# Shaping a nanobody against a DUF4158 domain-containing protein

The starting design is a nanobody that sits across helices and loops of its target, a DUF4158 domain-containing protein from Actinomycetes.

Target: MSEKMFSEEQLEQLRSFPEISADELIRYFTPTSADVAFVDPGRGRRSVDQLGMLVQLCTLPWLGFVPDDVASAPPAAVARVAERLGVSPAALSLYGHRAQTRSDHLGQVAKYLEWQTAPAGSRAGTVPAGSGDGA

Starting design: QVQLQESGGGLVQPGGSLRLSCAASGFGFSFFAMSWVRQAPGEGREWVSTIRNIDGKKYYADSVKGRFTIARDNVKNTLYLLMDSLKSDDTAVYYCARFLSPRVGYDYWGQGTQVTVSS

Predicted starting complex, target first:
Amino acid sequence: MSEKMFSEEQLEQLRSFPEISADELIRYFTPTSADVAFVDPGRGRRSVDQLGMLVQLCTLPWLGFVPDDVASAPPAAVARVAERLGVSPAALSLYGHRAQTRSDHLGQVAKYLEWQTAPAGSRAGTVPAGSGDGA
Amino acid sequence: QVQLQESGGGLVQPGGSLRLSCAASGFGFSFFAMSWVRQAPGEGREWVSTIRNIDGKKYYADSVKGRFTIARDNVKNTLYLLMDSLKSDDTAVYYCARFLSPRVGYDYWGQGTQVTVSS
């Protein structure tokens, strides 16, 4: 028996990206060099996947969740992230052909944000496991 | 380590009220949407409500709309569910959960708190 997490009607309410204000765009869609390094772990991650992951990474602090159709993110937000990566924003339309890929990436993004927001202790020089390996 | 701990459940008469709390730790609470999910005896889990992190936009299942209020305190890292006009159908274990997306669902869950509505 499957769990009833959301009805179809409820899912439609959570699938859409809201409109983004100029203040939100600057505040949330300005990835740091650490963020860029996270989505581009050396060699091997495709530009499409880097873009999709970075859009998810910026969206999560903005909304607290990521709508299912990542490719429908606000064009200005996508353009800003794509510029930071040096890729075409149009590449996002190719992102996440498989739902499992988007889900796996979102899990990695959430883990990365936990690491960034964890209380500072004696963890100088320690980095999270699971940064991507080269392909 | 992410931890979510619910409290505030109990026995209440129909028409009564309860306030549930969920203490969160081990993550940047203010960065994540949070949800309440309930499970009645012999039933699957049912989504109740979600609150966004930034603007506090609130989403409710039709079965609780107008009676329940979700709220959060990002200073105290606490999620709340104010439950008014309780009915016997609201009897369930109520879970606090961290919401990531409709497809992925929830990546962390609390232990739950029992709410029983009975005369």

The binder's Ala33 (CDR1) and Leu100 (CDR3) form backbone hydrogen bonds with a target loop at Gly64 and Val66. CDR2 lies against the same loop, while the framework meets the target's N-terminal end.

All structures and outcomes here are computed predictions about the interface, not measurements. Every change is to the binder, numbering is sequential along each chain, and the baseline is the best design so far.

## Step 1

Do F31I and L100D weaken or strengthen binding?

Prediction: They weaken it greatly, and the baseline stays.

Binder Phe31 rests against target Thr117, and Leu100 against target Leu106 and Ala110. The variant cannot be placed reliably. Burying aspartate in that nonpolar patch is a plausible cause, though neither change is tested alone.

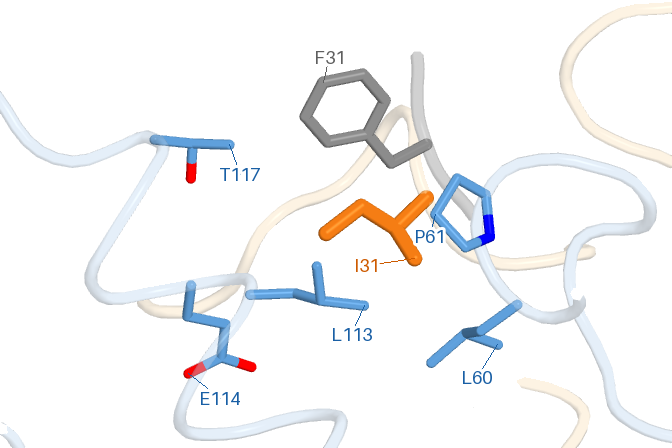
F31I, with the old side chain gray, the new one orange, and target residues including Pro61 and Thr117 blue. Dashes in these pictures mark polar contacts in a single prediction; the discussion ignores those that don't recur across predictions.

## Step 2

What do F31N and R103Y do to binding?

Prediction: They strengthen it, and both enter the baseline.

Binder Arg103 sits near the like-charged target Arg102. Tyrosine removes that repulsion, hydrogen-bonds to target Gln56 and nestles against Val66, Val70 and Leu106. This may outweigh the loss of CDR1's contacts with target Thr117.

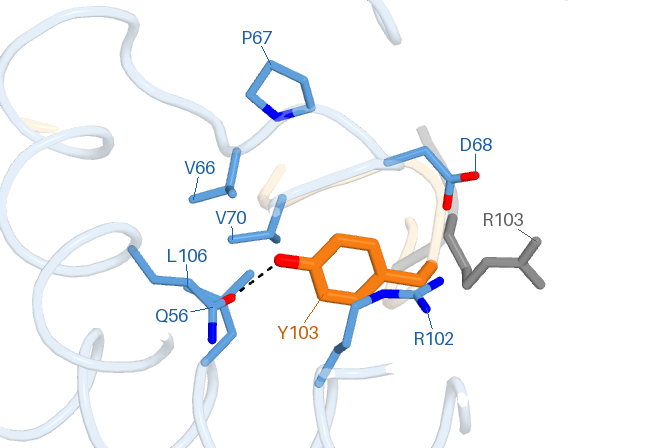
R103Y among target Gln56, Val66, Arg102 and Leu106.

## Step 3

How does N53D affect binding?

Prediction: Unfavourably; binding suffers, so Asn53 stays.

Binder Asn53 hydrogen-bonds to the target backbone at Pro61 and Gly64, whereas aspartate only grazes target Leu63. The likely reason is that backbone carbonyls need a hydrogen-bond donor, which aspartate's side chain lacks.

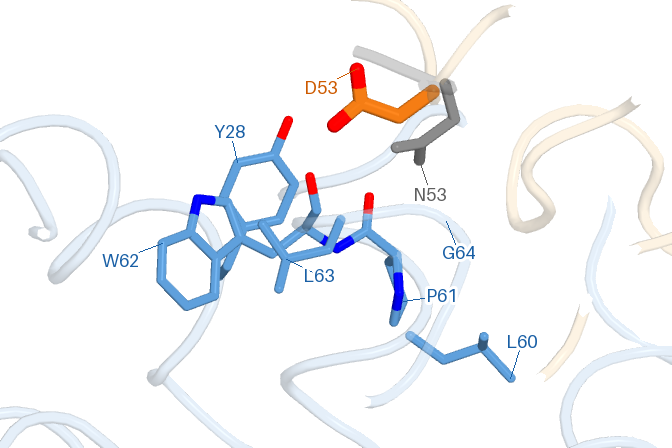
N53D beside target Pro61, Leu63 and Gly64.

## Step 4

Do R52W and Y106E alter binding at all?

Prediction: Yes, they weaken it severely, and both are dropped.

In the baseline, binder Arg52 leans on target Phe65, and Tyr106 on target Met5 and Phe6. No dependable pose emerges for the variant. Tryptophan may crowd its site, or glutamate may suit its nonpolar neighbours poorly.

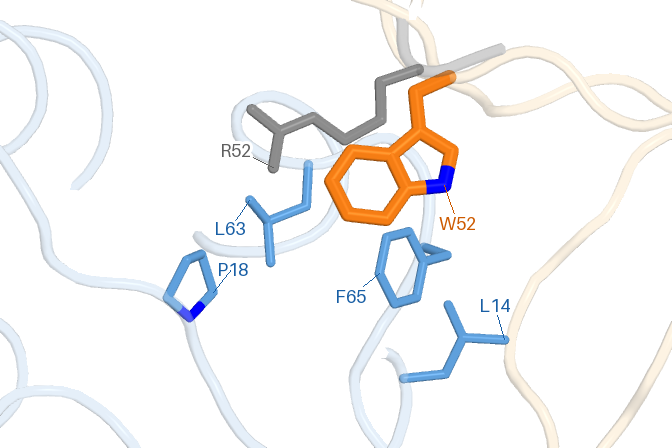
R52W near target Leu14, Leu63 and Phe65.

## Step 5

Do S101F and Y103L weaken or strengthen binding?

Prediction: They weaken it greatly, leaving the baseline unchanged.

Binder Ser101 lies against target Val66, where phenylalanine may not fit, and leucine cannot reproduce Tyr103's hydrogen bond to target Gln56. The variant's placement is uncertain, so both explanations are tentative.

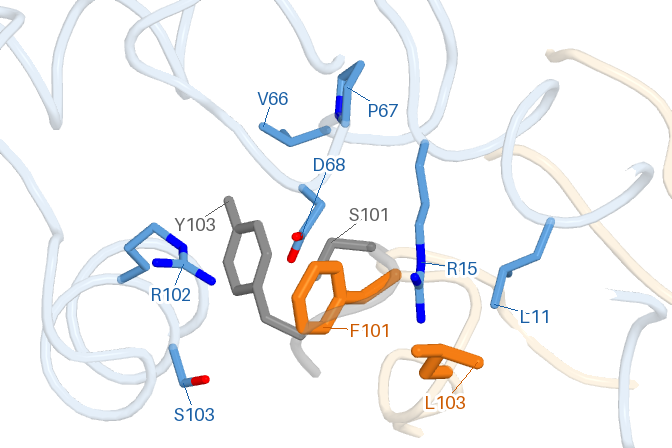
S101F and Y103L laid onto the baseline's pose, near target Val66, Asp68 and Arg102.

## Step 6

What does R52I do to binding?

Prediction: It strengthens binding and joins the baseline.

Both side chains contact target Phe65, but compact, nonpolar isoleucine probably suits that ring better. Next door, binder Asn53 loses its hydrogen bond to target Gly64 and gains a backbone one with Leu63.

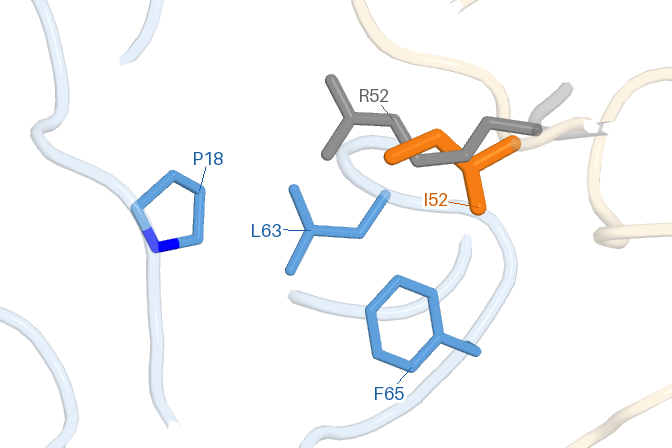
R52I beside target Pro18, Leu63 and Phe65.

## Step 7

How do G105I and Y108K affect binding?

Prediction: Neutrally; binding is about the same, and neither is kept.

Binder Gly105 skims target Phe6, and isoleucine finds no consistent partner. Lysine, like the tyrosine it replaces, only brushes target Glu114. Both side chains appear peripheral.

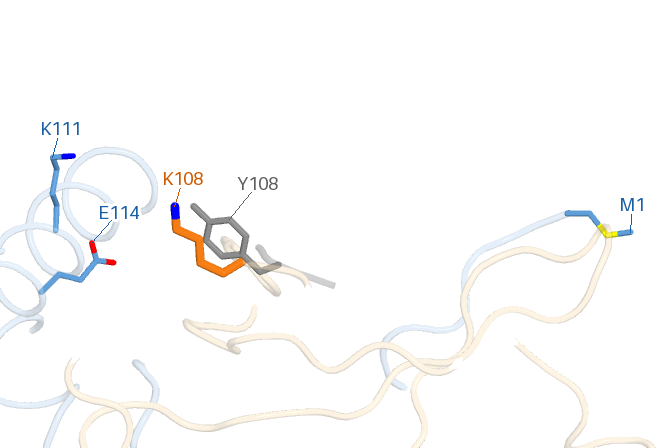
Y108K near target Met1, Lys111 and Glu114.

## Step 8

Do I54L and Y108R alter binding at all?

Prediction: Not really, so the baseline stands.

Binder Leu54 keeps target Leu63 and trades Trp62 for Pro18. Binder Arg108 gains a salt bridge with target Glu114, perhaps offset by binder Tyr103 losing contact with target Val70.

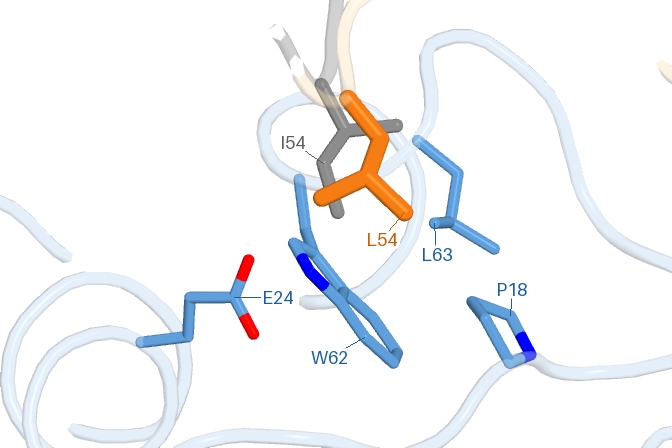
I54L among target Pro18, Trp62 and Leu63.

## Step 9

Do N31R and Y106T weaken or strengthen binding?

Prediction: They weaken it sharply, and both are discarded.

Binder position 31 makes only glancing contact either way. Threonine, however, gives up Tyr106's packing against target Met5 and Phe6 and its hydrogen bond to Gln10, and the pose shifts. The missing tyrosine seems the likelier cause.

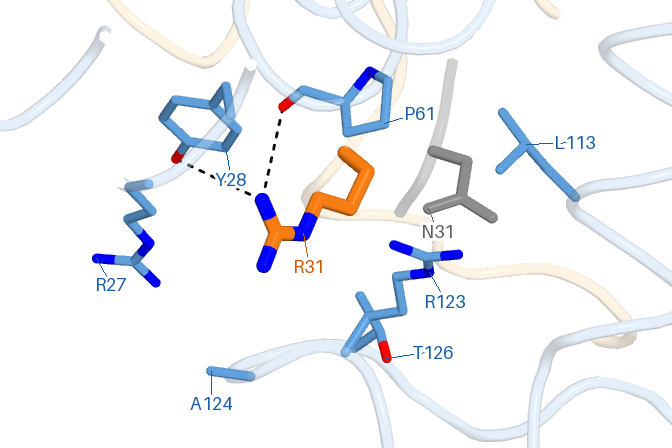
N31R near target Arg27, Pro61 and Arg123.

## Step 10

What do A33Y and G105H do to binding?

Prediction: They weaken it greatly, and the baseline holds.

Binder Ala33 fits closely against target Gly64 and Phe65, while Gly105 hardly reaches the target. The variant has no trustworthy pose. Since position 105 accepts isoleucine in step 7, crowding by tyrosine is the stronger suspect.

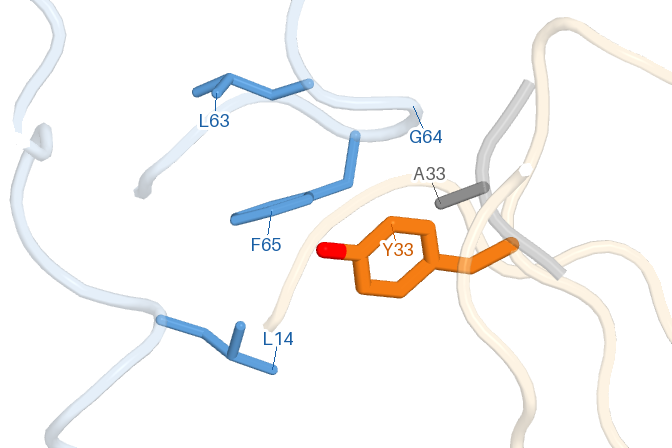
A33Y beside target Leu63, Gly64 and Phe65.

## Step 11

How do G28N and Y103E affect binding?

Prediction: Favourably; binding improves, and both are carried forward.

The pose shifts, and binder Asn28 settles against target Thr117, which glycine only grazes. Binder Glu103 gives up much of tyrosine's packing but forms a salt bridge with target Arg102. Together these gains seem to outweigh repulsion from nearby target Asp68.

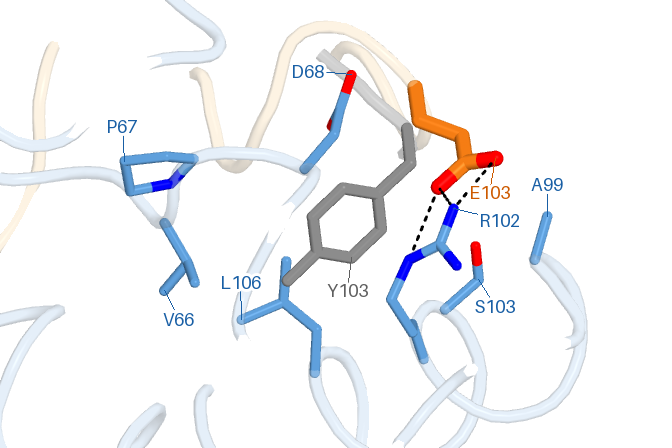
Y103E among target Asp68, Ala99 and Arg102.

## Step 12

Does Y59T do anything to binding?

Prediction: Yes, it weakens it, so Tyr59 remains.

Binder Tyr59 covers target Leu14, whereas threonine merely brushes target Gln13, probably being too short to replace the ring. The pose moves, and binder Tyr60 loses its backbone hydrogen bond to target Gln10.

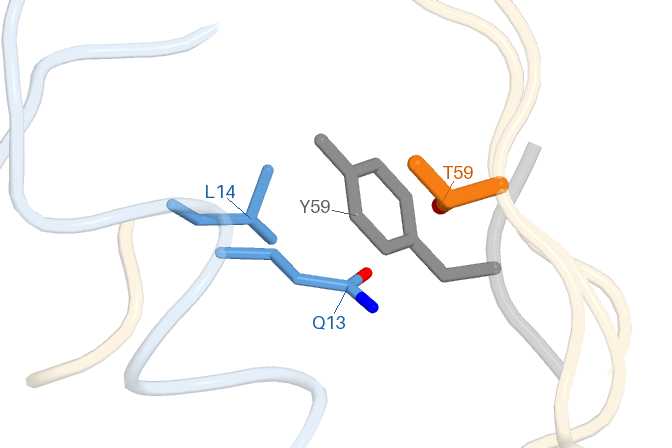
Y59T beside target Gln13 and Leu14.

## Step 13

Do T50F and E103R weaken or strengthen binding?

Prediction: They weaken it, and neither is retained.

Binder Phe50 adds packing against target Phe6 and Leu14, and binder Arg103 hydrogen-bonds to target Ser103. However, the salt bridge with target Arg102 disappears, which may cost more than these contacts return.

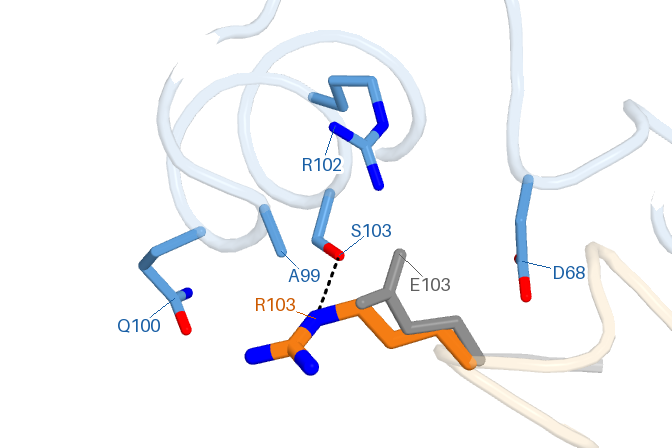
E103R near target Asp68, Arg102 and Ser103.

## Step 14

What do I52M and N53H do to binding?

Prediction: They weaken it greatly, so the baseline stays.

Binder Met52 reaches target Leu14 as well as Phe65, and His53 hydrogen-bonds to the target backbone from Pro61 to Leu63. These contacts do not explain the drop. The new side chains may displace their neighbours, since binder Phe32 and Ala33 lose packing against target Ala110 and Gly64, respectively.

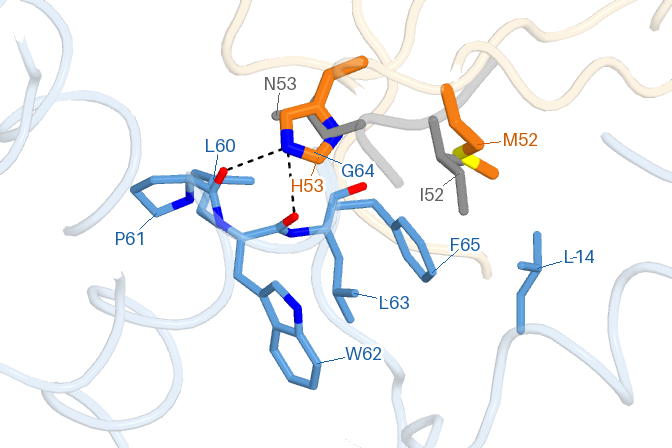
I52M and N53H along target Leu60 to Phe65.

## Step 15

How does N31V affect binding?

Prediction: Neutrally; binding holds steady, and Asn31 stays.

Asparagine and valine both rest against target Pro61, suggesting that this contact depends little on polarity.

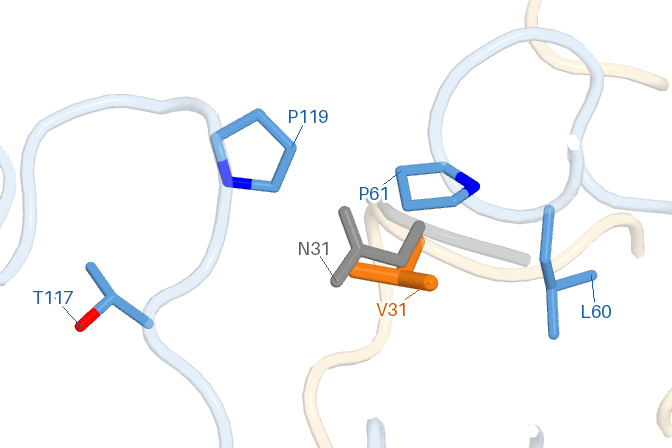
N31V near target Leu60, Pro61 and Thr117.

## The final design

The best design comes from step 11 and carries G28N, F31N, R52I and R103E relative to the start. It is predicted to bind far better than the starting design, with a confidently modelled interface.

Final design: QVQLQESGGGLVQPGGSLRLSCAASGFNFSNFAMSWVRQAPGEGREWVSTIINIDGKKYYADSVKGRFTIARDNVKNTLYLLMDSLKSDDTAVYYCARFLSPEVGYDYWGQGTQVTVSS

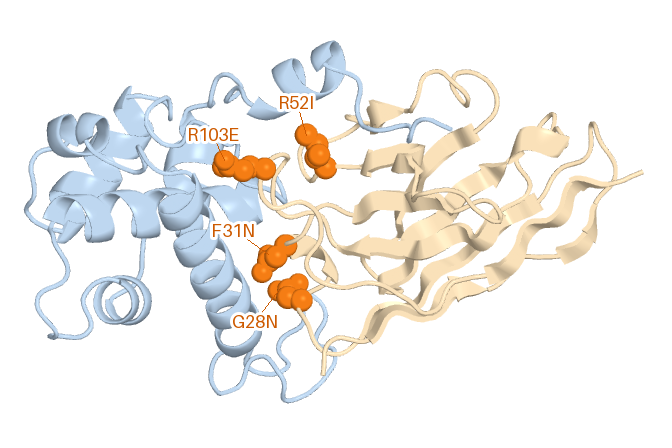
The final complex, with the target pale blue, the binder pale orange and changed side chains as orange spheres.

## What this target wants

The predictions favour a binder that grips the target's Pro61 to Val66 backbone through positions 33, 53 and 100. These appear to need a small side chain, a compact hydrogen-bond donor and a nonpolar side chain, respectively.

Around that core, they favour binder Ile52 against target Phe65, Tyr59 against target Leu14, and probably Tyr106 by target Met5 and Phe6. Binder Glu103, facing target Arg102, is favoured together with Asn28, though their contributions are not separated. Binder positions 31, 54 and 108 seem more forgiving.

The predictions argue against aspartate at binder position 53 and threonine at 59. Less certainly, because the changes come in pairs, they also discourage bulk at 33, 52, 53 or 101, negative charge at 100, arginine at 103 and loss of the ring at 106.